# Designing a minibinder for holo-[acyl-carrier-protein] synthase

The binder covers a mostly helical surface of holo-[acyl-carrier-protein] synthase, along with nearby loops and a short piece of strand. Aromatic and aliphatic side chains mingle there with polar and charged ones.

Target sequence: MILGLGVDLVFVPDFARQLEVPGTRFLEVFTGAERRAVERRVADRRVDSGGSAADHYAARWAAKEAFIKAWSVAIAGQAPPIAPSDVVWQEIEVYSDAWSRPLLRLHGAVAREVTRTLGPLSGSTGQKPGPADPKSGSTGQKPGPAEPNSGPADQESGSEFEIRIHLSMSHDGDAATATVIIEQV

Starting minibinder, 63 residues: ERLLGPSVRRFYLYLFSQIPEEVLNDPRIREIYERLLRDGALTEEDAAYFMAFYNRWKERRRR

This is the structural model for those sequences.
């Protein structure tokens, strides 16, 4: 079930000027890992440098904004648990899987309030679990689809769902955009 | 005079939220804040003025 959808569009020339404002701290909205990922993409000669650093930063900023909008939709009828001005932007982190597909990872207060308002996050989307289960979580545990022993045991719980966050990003010409879908599965 | 566009609005609101209200006594900073709330944008000159103010405040806290 789709709980929320958010989109953001960034005009990159204006965003690039923001990066040039004397004394700017705009890059502090990105994690160290996000900044290093952008630097690697810009430096990678095998990738046609498919854009400037500003394009890549703008897309990631759009992703964070799109997430906030998607979350606002998902909690429609409730006051924001974190006021938009109080969001710690590093807590909404863009990262990539082994195939360079963009993903969102949540941390801190954002992760806690998303879990409180919507439900438990999937392992790849949420903050790392405190009691890590790093080896067993990847043992190929996919319960067979709809098997009797997994289906009946879970149905009456009513809370065997998890929250998945989907991200897509693009930049082209003067635009960077991101779309976020929050899904209950 | 040139606007930075609406996409950076939340970034500046995030910075304003860190500053105690009693420190926000500069009339130009207050006007920048009010314009940001009303119009969702600020000029490059206002952004630079605010960043100089913010950076001075932030550095004093490190002492």
């Amino acid at each position: 079930m789709i709980l929320g959808l958010g989109v953001d569009l960034v005009f990159v020339p204006d965003f690039a000027r923001q990066l040039e404002v004397p004394g700017t701290r705009f890059l502090e909205v990105f994690t160290g890992a996000e900044r290093r990922a952008v630097e690697r993409r810009v430096a990678d000669r095998r990738v046609d440098s498919g854009g400037s650093a500003a394009d890549h930063y703008a897309a990631r900023w759009a992703a964070k904004e799109a997430f906030i909008k998607a979350w606002s939709v998902a909690i429609a009828g409730q006051a924001p648990p974190i006021a938009p001005s109080d969001v710690v932007w590093q807590e909404i982190e863009v990262y990539s899987d082994a195939w360079s597909r963009p993903l969102l990872r949540l941390h801190g207060a954002v992760a806690r309030e998303v879990t409180r308002t919507l439900g438990p996050l999937s392992g790849s989307t949420g903050q790392k679990p405190g009691p890590a289960d790093p080896k067993s979580g990847s043992t190929g545990q996919k319960p067979g689809p709809a098997e009797p022993n997994s289906g009946p045991a879970d149905q009456e719980s009513g809370s065997e769902f998890e929250i998945r966050i989907h991200l897509s990003m693009s930049h082209d010409g003067d635009a960077a955009t991101a779309t976020v879908i929050i899904e209950q599965v | 005079e040139r606007l930075l566009g609406p996409s950076v609005r939340r970034f500046y609101l995030y910075l304003f939220s860190q500053i105690p209200e009693e420190v926000l006594n500069d009339p130009r900073i207050r006007e920048i804040y009010e314009r940001l709330l009303r119009d969702g944008a600020l000029t490059e000159e206002d952004a630079a003025y605010f960043m100089a103010f913010y950076n001075r405040w932030k550095e004093r806290r490190r002492r």

All structures and binding outcomes here are predictions, with no affinity measurements behind them. Each variant is made from the best design so far and compared with it.

## The binder's N-terminal loop and first helix

Would V8F be a step backward for this binder?

Result: Yes, predicted binding worsens. In the binder's loop, Val8 rests against target Gln18 and Phe26. Phenylalanine also reaches target Asp14 and Phe15, but binder Arg2 and Ser7 lose their packing against target Arg17 and Val10, respectively. The ring may gain its contacts by displacing the loop.

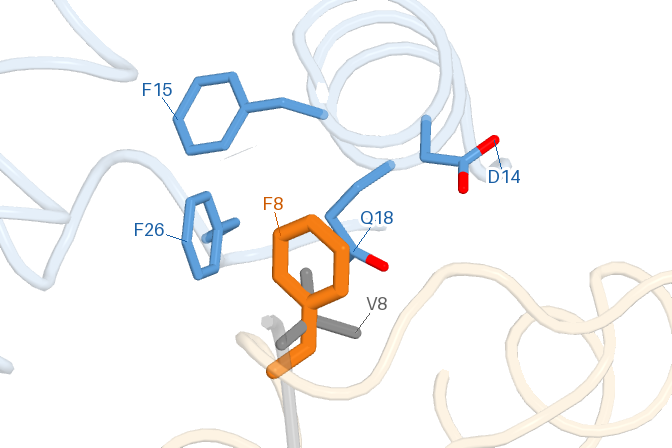
V8F is shown with the old side chain in gray, the new one in orange, and target Asp14, Phe15, Gln18 and Phe26 in blue. In every panel, a dashed line is a polar contact in that particular model; the text follows the consensus of the predictions, so the two can differ.

Is binding impaired by S7K?

Result: Yes, it is predicted to be severely impaired. Binder Ser7 lies against target Val10 and forms a backbone hydrogen bond with target Trp61. Lysine keeps that bond and trades the packing for a salt bridge to target Asp8 and a hydrogen bond to the backbone of target Leu9. It also approaches target Lys69, while binder Glu44 stops packing against target Arg17. Bulk and repulsion may outweigh the gains.

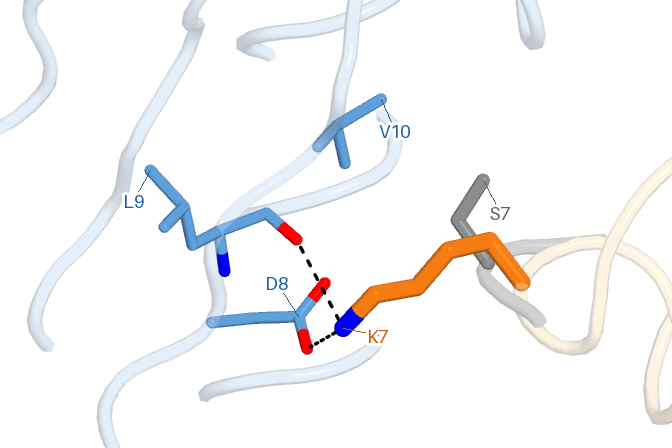
S7K appears beside target Asp8, Leu9 and Val10.

Assess whether R2D+Y12F damages binding to the target.

Result: It does; predicted binding suffers greatly. Binder Arg2, in the loop, touches target Arg17 despite their like charges, and Tyr12, in the first helix, hydrogen-bonds to target Gln18. The variant cannot be placed reliably on the target. Losing the tyrosine hydroxyl could matter, but the two edits' effects cannot be separated.

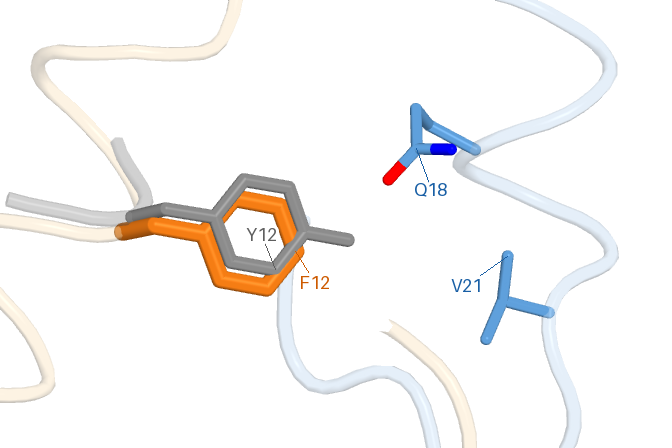
Y12F is shown with target Gln18 and Val21.

Would F11S set this binder back?

Result: Yes, modelled binding worsens sharply. From the binder's first helix, Phe11 nestles among target Arg25, Phe26, Val29 and Trp61. Serine yields no dependable bound structure, probably because it is too small and polar to fill this largely hydrophobic pocket.

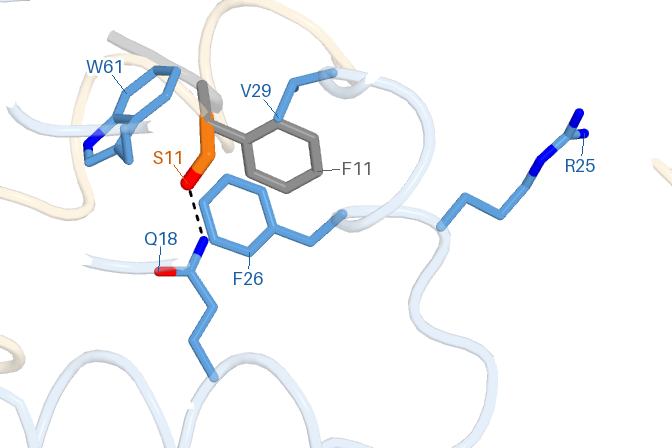
F11S is drawn among target Gln18, Arg25, Phe26, Val29 and Trp61.

Is binding impaired by S7E?

Result: Yes, heavily, according to the prediction. Glutamate retains the binder serine's contacts with target Val10 and Trp61, but brings a negative charge near target Asp14. Since lysine also fares badly, size may matter here as well as charge.

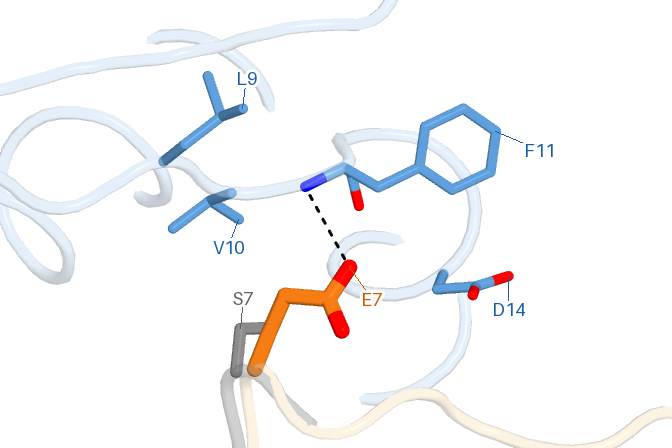
S7E appears with target Leu9, Val10, Phe11 and Asp14.

Assess whether L4T damages binding to the target.

Result: It does; computed binding suffers badly. In the binder's loop, Leu4 leans on target Arg17, Gln18 and Val21. With threonine, the binder's placement becomes uncertain. A shorter, more polar side chain may be unable to cover this patch.

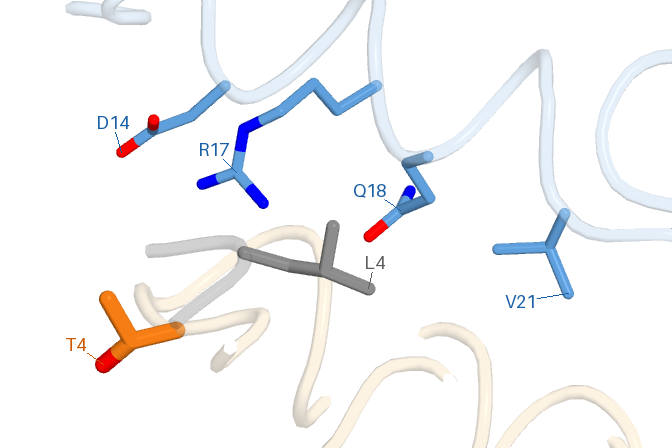
L4T is shown beside target Asp14, Arg17, Gln18 and Val21.

Would G5T be a step backward?

Result: Yes, predicted binding is far worse. Binder Gly5 only grazes target Asp14, and the variant has no trustworthy docked arrangement, so contacts do not explain the loss. The loop may need a backbone shape that glycine adopts more easily than branched threonine.

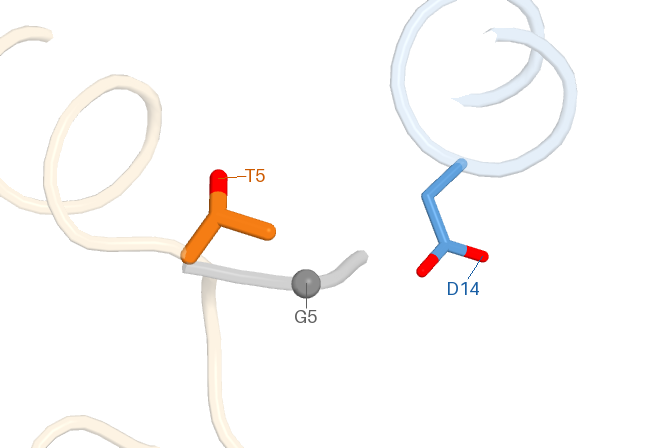
G5T is drawn next to target Asp14.

Is binding impaired by F11Y?

Result: Not at all; predicted binding is enhanced. Binder Tyr11 keeps the ring's packing against target Phe26, Val29 and Trp61, though not Arg25, and adds a hydrogen bond to the Phe26 backbone. The hydroxyl plausibly supplies a polar anchor while the ring still fills the pocket.

Elsewhere, binder Arg2 gains a backbone hydrogen bond to target Arg17, binder Val8 reaches target Phe15, and binder Leu4 loses contact with target Gln18. F11Y is carried forward.

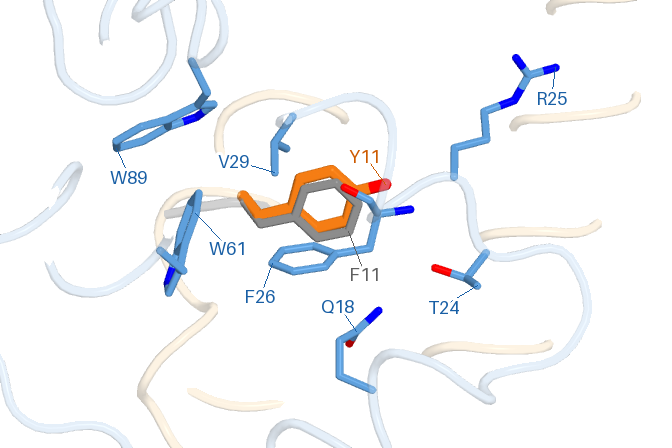
F11Y appears among target Gln18, Thr24, Arg25, Phe26, Val29, Trp61 and Trp89.

Assess whether S7L+Y14L damages binding to the target.

Result: It does; expected binding falls steeply. Before the edits, binder Ser7 meets target Val10 and Trp61, while Tyr14 in the first helix covers target Ser85, Val87 and Trp89. No reliable complex emerges afterward. Leucine might crowd the first site or cover the second less well than a ring, and either edit could be responsible.

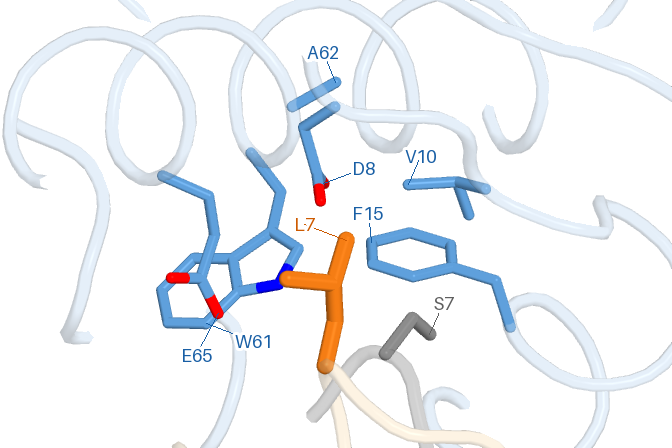
S7L, with the variant laid onto the earlier design's pose, is shown near target Asp8, Val10, Phe15, Trp61, Ala62 and Glu65.

## The binder's first and third helices

Would S17Y+K58R be a step backward for this binder?

Result: No, a predicted step forward. In the binder's first helix, Tyr17 gives up serine's hydrogen bond to the backbone of target Ser85 but lies across both Pro84 and Ser85. In the third helix, Arg58 packs against the like-charged target Arg25, which lysine scarcely reaches.

Binder Tyr14 also gains contact with target Pro84, and binder Gln18 with target Ser85, while binder Arg2 loses its backbone hydrogen bond. Broader packing may explain the improvement, though neither edit can be credited alone. Both join F11Y in the best design so far.

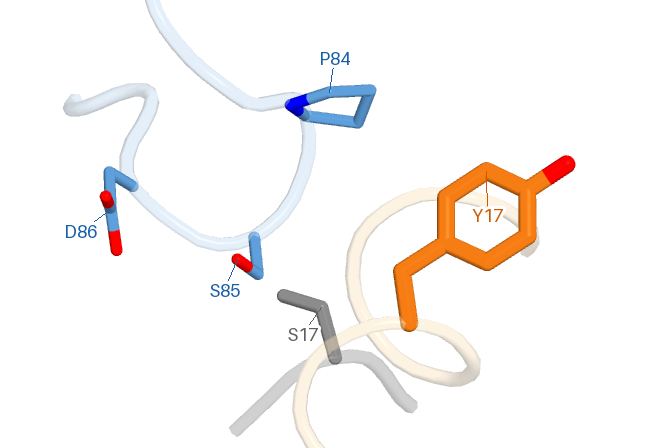
S17Y is drawn beside target Pro84, Ser85 and Asp86.

Is binding impaired by N55Q?

Result: Yes, modelled binding is greatly impaired. Asn55, in the binder's third helix, hydrogen-bonds to target Arg25 and the backbone of target Gly23. Glutamine merely touches Gly23, suggesting that one extra methylene puts the amide out of register. The binder's loop also gains contacts with target Asp8 and Asp14 while losing packing against Val10, Arg17 and Val21.

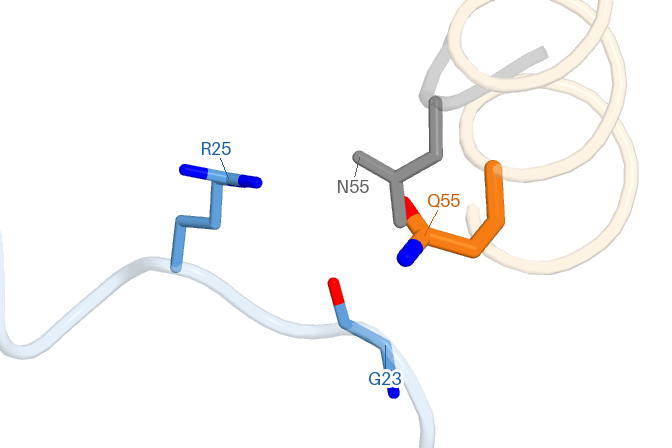
N55Q appears with target Gly23 and Arg25.

## Loop and helix contacts across the interface

Assess whether L4N+M51F damages binding to the target.

Result: It does; predicted binding suffers severely. Binder Leu4 covers target Arg17, Gln18 and Val21, and Met51 in the third helix lies along target Gly23, Thr24 and Arg25. The variant's bound position is unresolved. A polar replacement for leucine echoes L4T, but a rigid ring could also fit less well than flexible methionine.

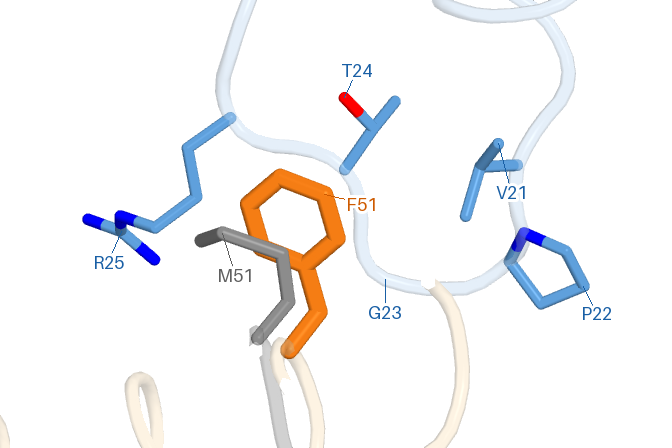
M51F is shown along target Val21, Pro22, Gly23, Thr24 and Arg25.

Would V8R+E44D set this binder back?

Result: Yes, computed binding is far worse. Binder Val8 sits against target Phe15, Gln18 and Phe26, while Glu44 in the third helix touches target Arg17. The new contacts cannot be assigned reliably. Arginine may bring too much bulk and charge to an aromatic patch, or aspartate may be too short to reach its partner.

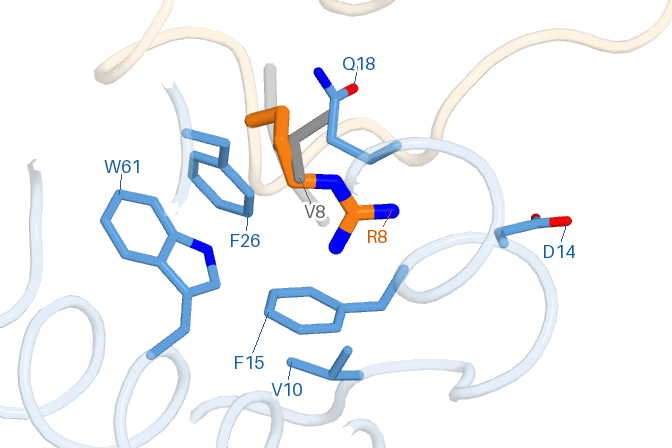
V8R is drawn among target Val10, Asp14, Phe15, Gln18, Phe26 and Trp61.

Is binding impaired by S7E now that F11Y+S17Y+K58R is in place?

Result: Yes, it is again predicted to be badly impaired. Binder Glu7 keeps serine's contacts and adds a hydrogen bond to the backbone of target Phe15, yet still lies near target Asp14. Binder Leu4 also loses target Val21. The extra bond apparently cannot offset the added size and charge.

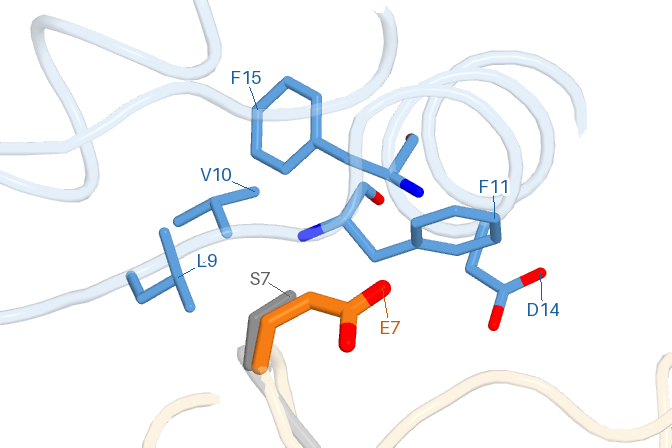
S7E appears beside target Leu9, Val10, Phe11, Asp14 and Phe15.

Assess whether Y54F damages binding to the target.

Result: It does; predicted binding suffers greatly. Either ring at this position in the binder's third helix rests against target Arg25, so the local contacts do not explain the drop. Farther away, binder Leu4, Tyr14 and Gln18 lose target Val21, Pro84 and Ser85, respectively, which may reflect a shift in how the binder sits.

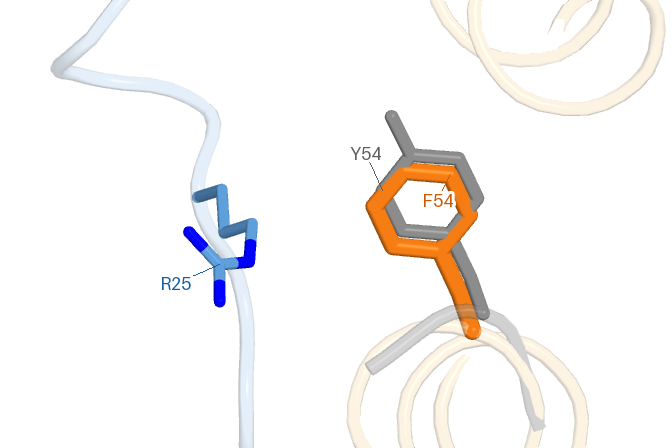
Y54F is shown next to target Arg25.

Would Y17G be a step backward for this binder?

Result: Yes, expected binding worsens. Binder Tyr17 covers target Pro84 and Ser85, whereas glycine only brushes Ser85. Binder Tyr14 trades Pro84 for Ser85, binder Gln18 loses Ser85, and binder Val8 loses target Phe26. The ring's packing probably helps, although glycine may also destabilize the first helix.

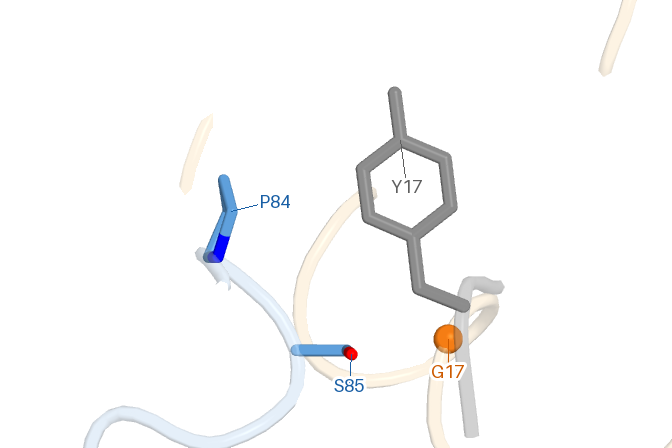
Y17G is drawn with target Pro84 and Ser85.

## The whole interface

The best design overall carries F11Y+S17Y+K58R. It is predicted to bind far better than the starting design, and its interface is modelled with confidence.

Final sequence: ERLLGPSVRRYYLYLFYQIPEEVLNDPRIREIYERLLRDGALTEEDAAYFMAFYNRWRERRRR

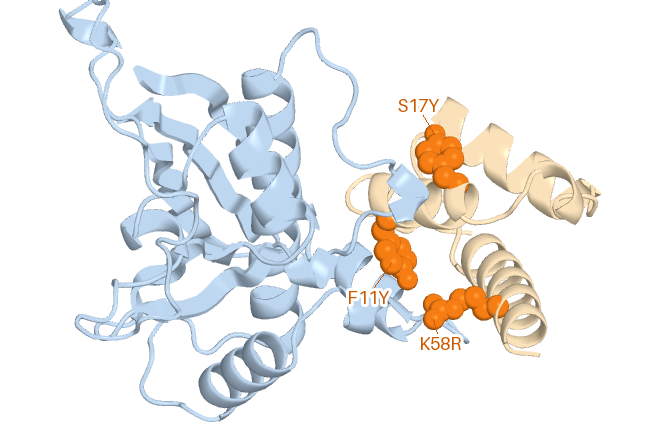
The final complex is shown with the target in pale blue, the binder in pale orange, and the side chains changed by F11Y+S17Y+K58R as orange spheres.

Along the binder's first helix, the predictions favor aromatic side chains. Tyr11 is the clearest case, packing among target Phe26, Val29 and Trp61 while hydrogen-bonding to the target backbone. Binder Tyr14 and Tyr17 cover the stretch from target Pro84 to Trp89, and binder Tyr12 bonds to target Gln18, though positions 12 and 14 are tested only in paired edits. Binder Arg10 forms an untested salt bridge with target Glu65.

In the binder's loop, the favored combination is hydrophobic Leu4, flexible Gly5, small uncharged Ser7 and compact Val8. In the third helix, it is Met51, Tyr54, hydrogen-bonding Asn55 and Arg58, gathered around target Gly23 to Arg25, with Arg58's own contribution unknown.

The predictions argue against larger or charged side chains at binder positions 7 and 8, polar ones at 4, threonine at 5, and removal of the rings at 11 and 17. They also disfavor N55Q and Y54F, conservative as those edits look.